# Mutating an antibody against a thioredoxin family protein

A tyrosine, flanked along its helix by glutamates a turn away on either side, is the landmark of this site on a thioredoxin family protein from Eubacterium. The binder is an antibody Fv. All structures here are modelled, so every effect on binding is a prediction, not a measurement.

Target: MIKIIDCYTPWCVACKNTDVIMESIKDIYEKKVEIQKIDMDKHPEIAEKLGVRSVPAVFFIKNGEVQEAVYGVKLLEQYYEILEKLLVEENV

Starting antibody: VH: EVQLVESGGVVVQPGGSLRLSCAASGFDFSKNKMSWVRQAPGKGLEWVSLIKKDGSETYYADSVKGRFTISRDNSKNSLYLQMSSLRAEDTALYYCASLYYEPSGKRPVLKVVWGKGTTVTVSS VL: DIQMTQSPSSLSASVGDRVTITCQASQVIDSLLNWYQQKPGKAPKLLIYDATRLQTGVPSRFSGSGSGTDFTFTISSLQPEDIATYYCQQFFDTPYTFGPGTKVDIK

Structure prediction before any mutation:
């Protein structure tokens, strides 16, 4: 089970692209990933713990540890690369 | 064998109603988002509607919003399009389509199935 | 709604020619774009998904490139069986609009 922390704010235009990507990931990886969206304006304590200075920011957590972080607008292909790598390691 | 088979297309009068069906076989229908796509004679493809896997969300093109209702019954592997207040411009070949990504260990692979279509003619 | 345009609307080329079709989105759609081939009387066939990925069983003379708003579909060496209409479709946001299509013929 890979946990994904999707850090956003409601006024973040760039975060709309990440929202589309997260919906695709949710559909594709249904039982293998859990996505938690966190509003950084409402939860600044989480932003501090993760070191988030700007949004969008996406963290990939496996076994309670951050494995990867993606900052800014990235292509869906980059998210596939991360997840396929992390899921292969879990299955081997 | 993976298949989608549409049925229910007939000639109807303007203002009429019609229900299209799409039967799925050979794959796990409940894992797939489903769409209706239409093509008027001699024209291009037009996306009509989409329904999520569990039926929780439905989406429509502006041209059909309020007149068409998409639904599904996962226990029967069936997709439906209820059409009402039909107009001449709704005359088309109606396809059902299924798209989903499957993880592969390197990159998700798209799975796509189209039906053969069912013809709806709205004629006064 | 995201509008999709295609250019050209039709073309004629000789067997062996390189054919290029373009598709433009009215807003950024990442790489969430598919290319379909449709022959008369047949359902559309997926050739390219996610802008650049060749579908299984599709000949390597077909390719796609681009991201954002500008996308290109290429047939490196046109064959007689490639006579068809080609459509792009975006999957970024509903309605998942199609381009108007490009009819490809042999001279």
């Amino acid at each position: 089970m890979i946990k994904i922390i999707d850090c956003y704010t409601p006024w973040c235009v760039a975060c709309k692209n990440t929202d589309v990507i997260m919906e695709s990931i949710k559909d594709i990886y249904e039982k293998k990933v859990e996505i938690q969206k966190i509003d950084m304006d409402k939860h600044p304590e989480i932003a501090e713990k993760l070191g988030v200075r700007s949004v969008p920011a996406v963290f990939f957590i496996k076994n309670g540890e951050v494995q990867e972080a993606v900052y800014g607008v990235k292509l869906l292909e980059q998210y596939y690369e991360i997840l396929e790598k992390l899921l292969v390691e879990e299955n081997v | 064998e993976v298949q989608l088979v549409e049925s229910g297309g007939v000639v109807v009068q303007p203002g009429g109603s019609l229900r299209l069906s799409c039967a799925a076989s050979g794959f796990d229908f409940s894992k797939n988002k489903m769409s209706w796509v239409r093509q008027a004679p001699g024209k291009g493809l037009e996306w009509v509607s989409l329904i999520k896997k569990d039926g929780s969300e439905t989406y429509y093109a502006d041209s059909v919003k309020g007149r068409f209702t998409i639904s599904r019954d996962n226990s029967k592997n069936s997709l439906y399009l209820q059409m009402s207040s039909l107009r001449a411009e709704d005359t088309a070949l109606y396809y059902c389509a299924s798209l989903y990504y499957e993880p592969s260990g390197k990159r998700p692979v798209l799975k796509v199935v189209w039906g053969k279509g069912t013809t709806v003619t709205v004629s006064s | 709604d995201i509008q999709m345009t295609q250019s050209p609307s039709s073309l004629s080329a000789s067997v062996g020619d390189r054919v290029t079709i373009t598709c433009q989105a009215s807003q950024v759609i990442d790489s969430l774009l598919n290319w379909y081939q449709q022959k008369p009387g047949k359902a559309p066939k997926l050739l390219i998904y996610d802008a650049t990925r060749l579908q299984t069983g599709v000949p390597s003379r077909f390719s796609g490139s681009g991201s954002g708003t500008d996308f290109t579909f290429t047939i490196s060496s046109l064959q007689p069986e490639d006579i068809a209409t080609y459509y792009c479709q975006q999957f970024f946001d509903t309605p998942y609009t199609f381009g108007p299509g490009t009819k490809v013929d042999i001279k």

H: and L: mark heavy- and light-chain residues, numbered sequentially along each chain; unprefixed numbered residues belong to the target. Each round is compared with the parent sequence, the best design so far, and mutations carry forward only where stated.

## Round 1: H: arginine 107 to lysine

H:Arg107, in CDR-H3, lies against Glu77 and Tyr80 and forms a salt bridge with Glu77. Can another cation stand in?

The mutation is predicted to be damaging. No reliable pose emerges, suggesting that arginine's reach or flat guanidinium group matters beyond its charge.

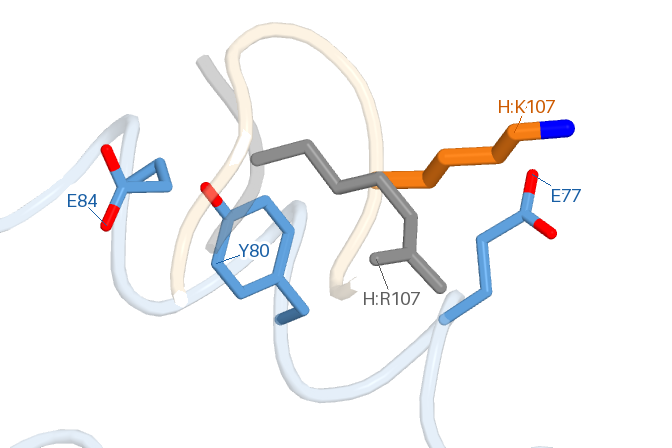
H: arginine 107 to lysine near Glu77, Tyr80 and Glu84, with the old side chain gray, the new one orange and target residues blue. These views use one predicted model apiece and draw its polar contacts as dashes; the discussion ignores those that don't recur across predictions.

## Round 2: H: tyrosine 101 to phenylalanine

H:Tyr101, also in CDR-H3, rests on Ile28. What does removing its hydroxyl do?

The modelled interaction gets weaker, and the antibody's placement becomes uncertain. Phenylalanine keeps the ring, so the original contact does not explain the loss.

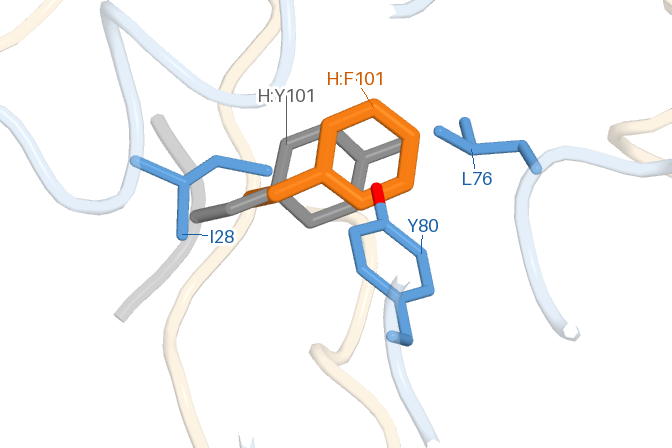
H: tyrosine 101 to phenylalanine near Ile28, Leu76 and Tyr80.

## Round 3: H: tyrosine 101 to leucine and H: proline 103 to tryptophan

Both residues touch Ile28, and H:Pro103 also meets Tyr29. How does a different hydrophobic pair fare?

It is computed to be highly unfavorable, with no dependable pose. Lost ring packing or tryptophan's bulk could be responsible; the two cannot be separated.

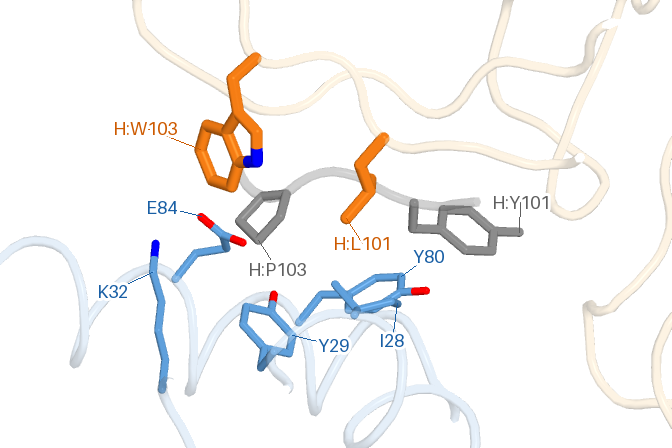
H: tyrosine 101 to leucine and H: proline 103 to tryptophan, overlaid on the earlier pose near Ile28, Tyr29 and Tyr80.

## Round 4: H: arginine 107 to serine

H:Arg107 spans Glu77 and Tyr80. Does a small polar residue suit this spot?

Serine is predicted to diminish binding. The pose is unresolved, but a short, neutral side chain presumably sacrifices both salt bridge and packing.

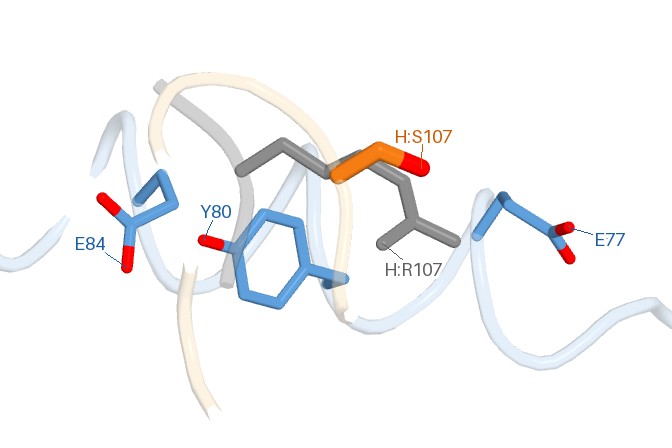
H: arginine 107 to serine near Glu77, Tyr80 and Glu84.

## Round 5: L: leucine 32 to phenylalanine

L:Leu32, in CDR-L1, only grazes Val20 and Leu76. What happens with an aromatic ring here?

The modelled interaction gets much stronger, and this becomes the parent sequence. L:Phe32 packs against Val20, Ile21 and Leu76, probably filling hydrophobic space that leucine leaves open. L:Asp30 gains a hydrogen bond to Asn17 and L:Phe92 reaches Lys16, although H:Lys53 and H:Pro103 lose contacts from Asp27 to Tyr29.

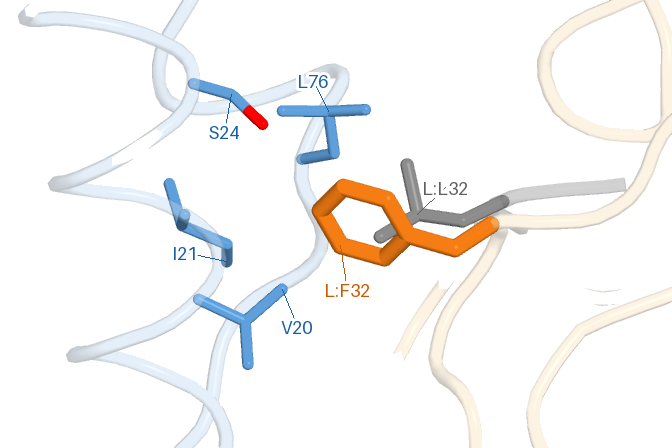
L: leucine 32 to phenylalanine near Val20, Ile21 and Leu76.

## Round 6: L: phenylalanine 91 to lysine

L:Phe91, in CDR-L3, makes no lasting target contact. Does its identity matter?

Lysine is computed to be unfavorable. It makes no lasting contact either, while CDR-H3 contacts rearrange, so the ring may support the loops from within.

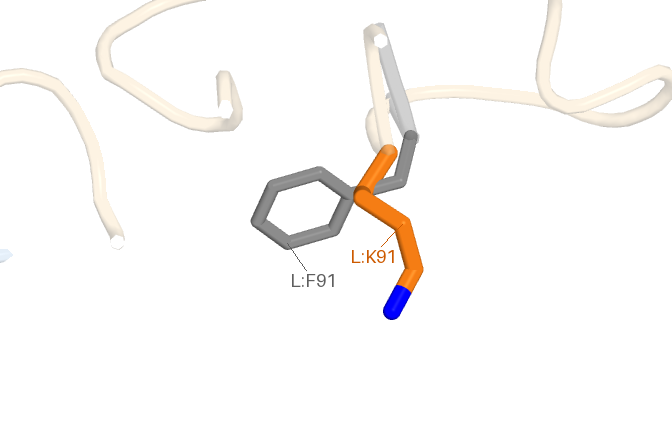
L: phenylalanine 91 to lysine, with no target residue close enough to draw.

## Round 7: L: aspartate 30 to threonine and L: aspartate 93 to glutamate

L:Asp30 hydrogen-bonds to Asn17 and the Leu76 backbone and touches Leu75 and Leu76; L:Asp93 pairs with Lys16. What follows from changing both?

Together the mutations are predicted to be damaging. L:Glu93 keeps the salt bridge, whereas L:Thr30 merely rests on Asn17. The missing hydrogen bonds are a plausible cause, though neither mutation is tested alone.

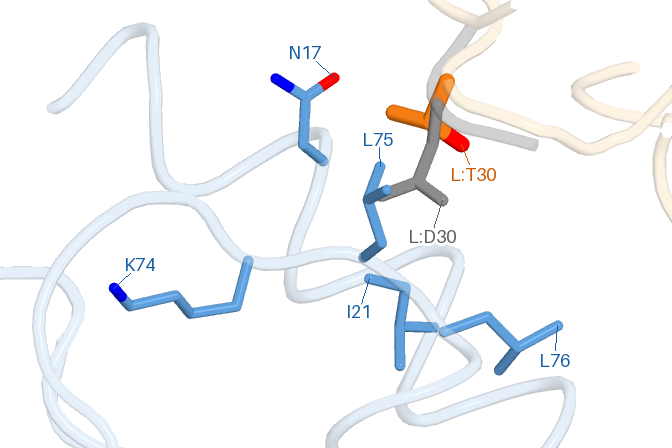
L: aspartate 30 to threonine near Asn17, Leu75 and Leu76.

## Round 8: H: arginine 107 to asparagine and L: phenylalanine 92 to valine

H:Arg107 engages Glu77 and Tyr80, while L:Phe92 covers Lys16, Asn17 and Val20. How do shorter side chains perform?

The pair is predicted to diminish binding sharply, and no trustworthy pose remains. Losing charge on one side and packing area on the other may both contribute.

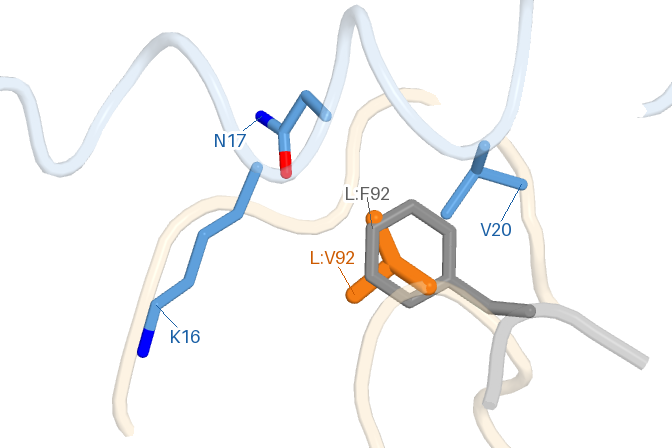
L: phenylalanine 92 to valine near Lys16, Asn17 and Val20.

## Round 9: H: tyrosine 101 to leucine and L: aspartate 30 to glutamate

H:Tyr101 contacts Ile28, and L:Asp30 bonds to Asn17 and the Leu76 backbone. What is the effect of dropping the ring and lengthening the acid?

The modelled interaction gets far weaker, without a settled pose. Glutamate may overshoot aspartate's partners, but leucine could equally be the cause.

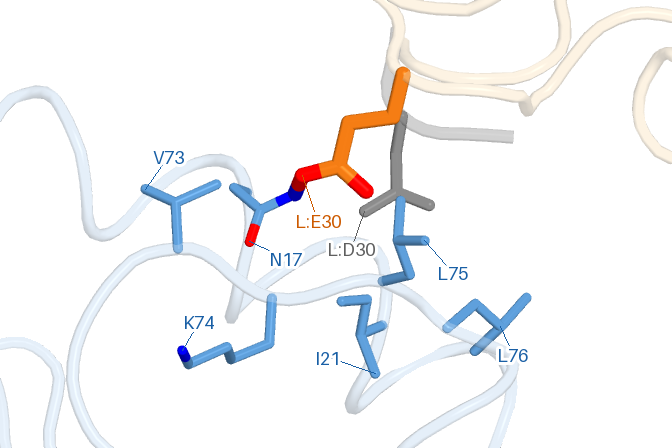
L: aspartate 30 to glutamate near Asn17, Leu75 and Leu76.

## Round 10: H: arginine 107 to lysine

With L:Phe32 in place, H:Arg107 still holds Glu77 and Tyr80. How does lysine do in this background?

It is predicted to be severely damaging. H:Lys107 touches Glu77 but loses the salt bridge and the Tyr80 packing, again suggesting that charge alone is insufficient.

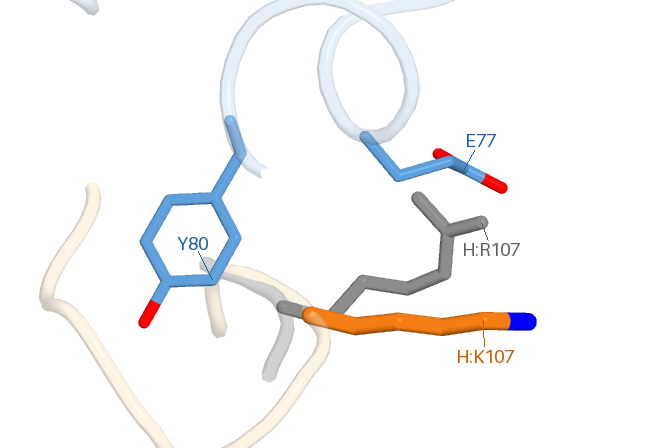
H: arginine 107 to lysine near Glu77 and Tyr80, with the old binder overlaid on the new pose.

## Round 11: H: tyrosine 101 to valine and L: serine 31 to valine

H:Tyr101 leans on Ile28, and L:Ser31 brushes Leu75. Do valines suit these hydrophobic neighbors?

The combination is computed to be unfavorable. H:Val101 retains Ile28 and L:Val31 meets Leu76, while H:Pro108 loses Tyr29 and other CDR-H3 contacts form. These shifts offer no clear explanation, though earlier replacements of H:Tyr101 also fare poorly.

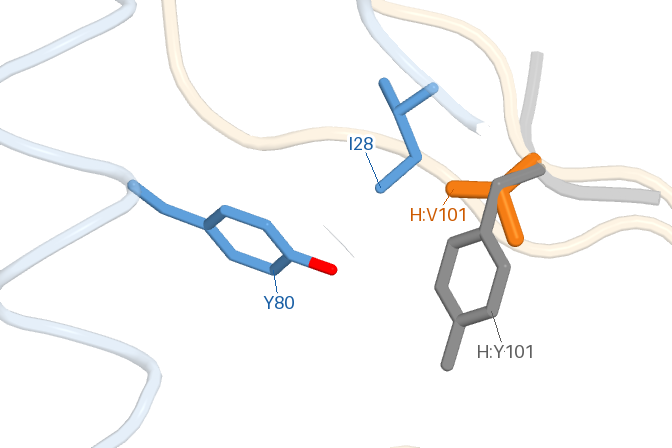
H: tyrosine 101 to valine near Ile28 and Tyr80.

## Round 12: H: arginine 107 to proline

H:Arg107 reaches Glu77 and Tyr80 with a long side chain. What does a compact, rigid residue do?

Predicted binding diminishes greatly, and the pose is uncertain. Proline cannot form the salt bridge and, next to H:Pro108, may also distort the loop.

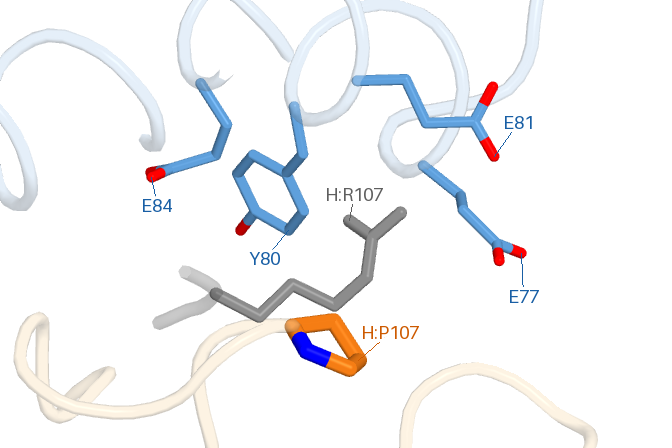
H: arginine 107 to proline near Glu77, Tyr80 and Glu84.

## Round 13: L: aspartate 30 to asparagine

L:Asp30 sits against Leu75 and Leu76, bonding to Asn17 and the Leu76 backbone. What if its shape stays but its charge goes?

Asparagine is predicted to be advantageous and joins the parent sequence. L:Asn30 keeps both hydrogen bonds and adds one to the Lys74 backbone. Its amide can donate as well as accept, which likely suits this loop's backbone groups.

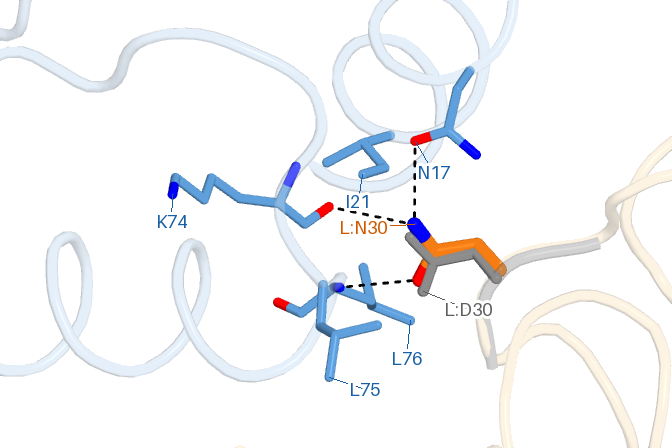
L: aspartate 30 to asparagine near Asn17, Lys74, Leu75 and Leu76.

## Round 14: H: proline 108 to glutamate

H:Pro108, in CDR-H3, nestles against Ile28, Tyr80 and Glu84. How is an acid received?

Glutamate is computed to be very unfavorable, yielding no credible pose. It would probably bury a charge in a largely hydrophobic spot, close to the like-charged Glu84.

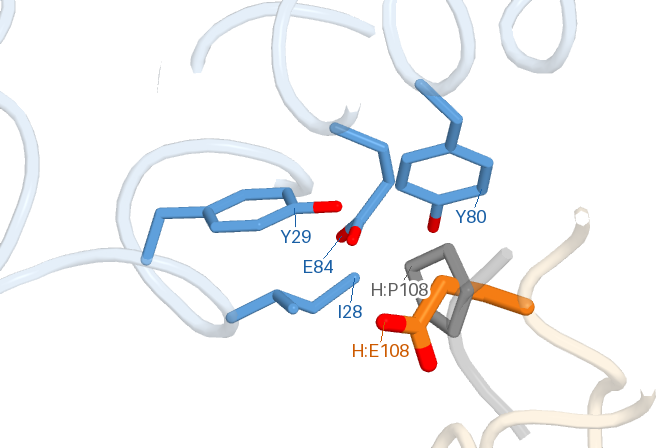
H: proline 108 to glutamate near Ile28, Tyr29, Tyr80 and Glu84.

## Round 15: L: aspartate 50 to glutamate

L:Asp50, in CDR-L2, touches Leu76. What does extra reach bring?

The modelled interaction gets weaker. L:Glu50 adds packing and a hydrogen bond with Tyr80, but H:Pro108 loses Tyr80 and Glu84, and H:Lys106 loses its backbone bond to Glu84. The new contact may come at CDR-H3's expense.

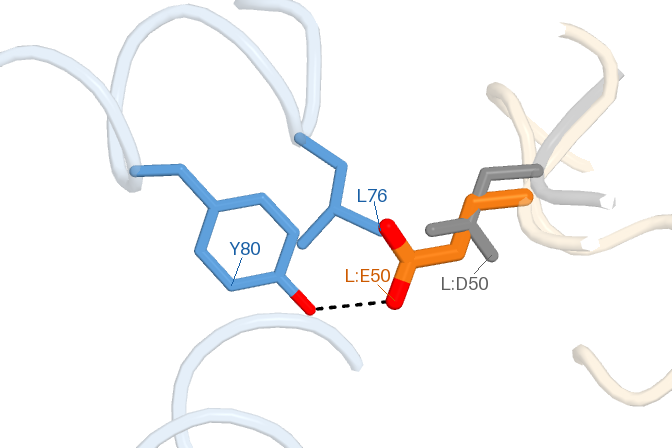
L: aspartate 50 to glutamate near Leu76 and Tyr80.

## Round 16: H: proline 108 to valine and L: asparagine 30 to aspartate

H:Pro108 contacts Ile28, Tyr80 and Glu84; L:Asn30 bonds to Asn17, Lys74 and Leu76. How does valine combine with the original aspartate?

The pair is predicted to be highly damaging. The antibody shifts: H:Val108 lands on Leu76, Glu77 and Tyr80, L:Asp30 lacks the backbone bonds, and L:Phe32 leaves Leu76. The reversal of round 13 probably contributes, and valine's branching may add to the cost.

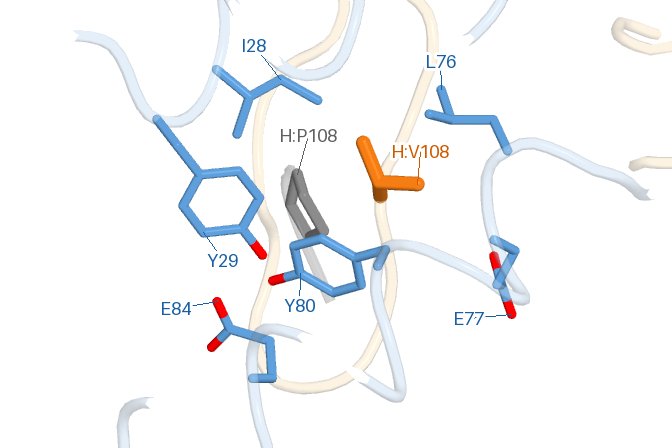
H: proline 108 to valine near Ile28, Leu76, Glu77 and Tyr80.

## Round 17: H: serine 104 to alanine and H: proline 108 to methionine

H:Ser104 skims Glu84, while H:Pro108 meets Ile28, Tyr80 and Glu84. What do these nonpolar replacements do?

They are predicted to be tolerated, with no real gain, so the parent sequence stays. H:Ala104 makes no steady contact, and flexible H:Met108 settles on Ile28 and Tyr29. New Tyr80 contacts from L:Asp50 and L:Arg53 may offset losses that include H:Arg107's salt bridge.

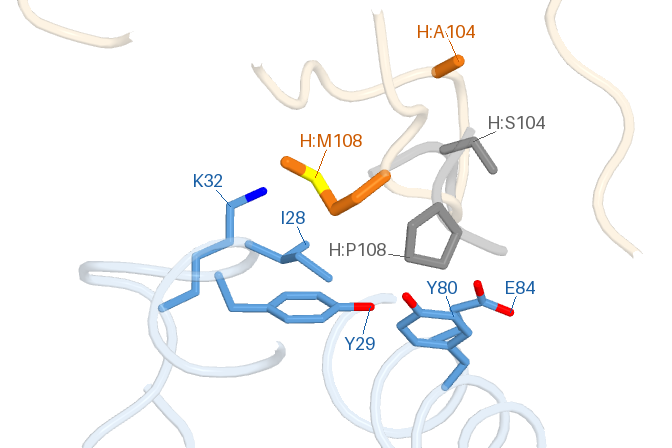
H: serine 104 to alanine and H: proline 108 to methionine near Ile28, Tyr29, Tyr80 and Glu84.

## Round 18: H: proline 103 to tyrosine and L: serine 31 to isoleucine

H:Pro103 lies on Ile28 and Tyr29 in the current parent sequence, and L:Ser31 hardly reaches Leu75 and Leu76. How do larger side chains fare?

Together they are predicted to boost binding, and both are kept. H:Tyr103 packs against Tyr29 and Lys32, L:Ile31 covers Leu75, Leu76 and Glu77, and framework L:Ser67 meets Leu75. Broader packing seems to outweigh lost Glu84 contacts, though neither mutation can be credited alone.

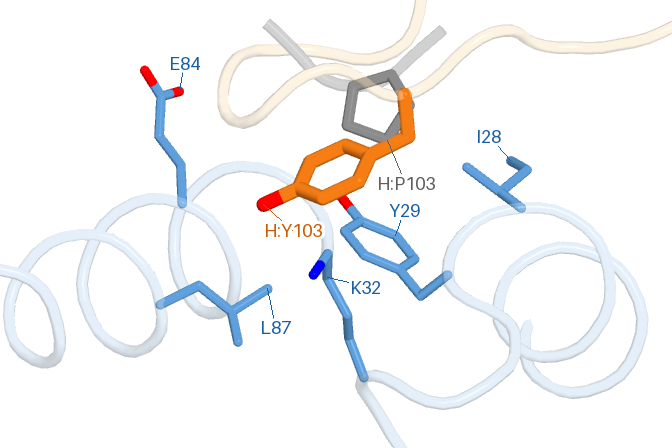
H: proline 103 to tyrosine near Ile28, Tyr29 and Lys32.

## The resulting antibody

The best design carries H:Tyr103, L:Asn30, L:Ile31 and L:Phe32. Its interface is modelled with confidence, and its predicted binding is far stronger than the starting antibody's.

Final antibody: VH: EVQLVESGGVVVQPGGSLRLSCAASGFDFSKNKMSWVRQAPGKGLEWVSLIKKDGSETYYADSVKGRFTISRDNSKNSLYLQMSSLRAEDTALYYCASLYYEYSGKRPVLKVVWGKGTTVTVSS VL: DIQMTQSPSSLSASVGDRVTITCQASQVINIFLNWYQQKPGKAPKLLIYDATRLQTGVPSRFSGSGSGTDFTFTISSLQPEDIATYYCQQFFDTPYTFGPGTKVDIK

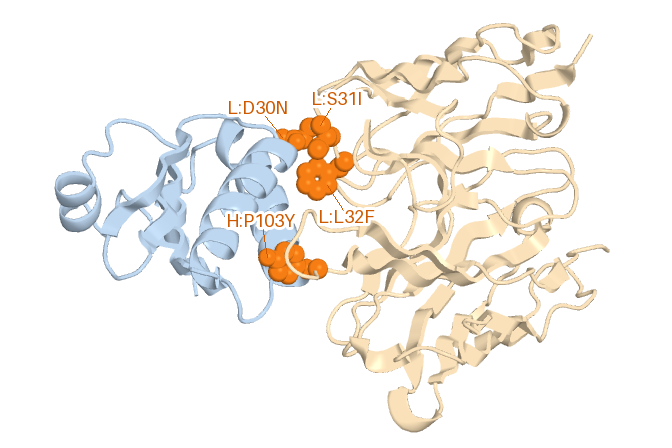
The whole final complex, with the target pale blue, the binder pale orange and mutated side chains as orange spheres.

## What this target wants

On the light chain, the predictions favor phenylalanine at L:32 against Val20, Ile21 and Leu76, and a short neutral amide at L:30 for Asn17 and the Lys74 and Leu76 backbone. L:Phe92 covers Val20, while L:Asp93 and L:Arg53 complement Lys16 and Glu77.

On the heavy chain, they favor arginine at H:107 across Glu77 and Tyr80, tyrosine at H:101 on Ile28, and proline at H:108, where methionine is tolerated alongside H:Ala104. Tyrosine at H:103 and isoleucine at L:31 are supported as a pair.

The models argue against replacing H:Arg107 or H:Tyr101, even conservatively, against charge at H:108 or lysine at L:91, and against lengthening L:Asp50, whose added contact with Tyr80 comes with losses in CDR-H3.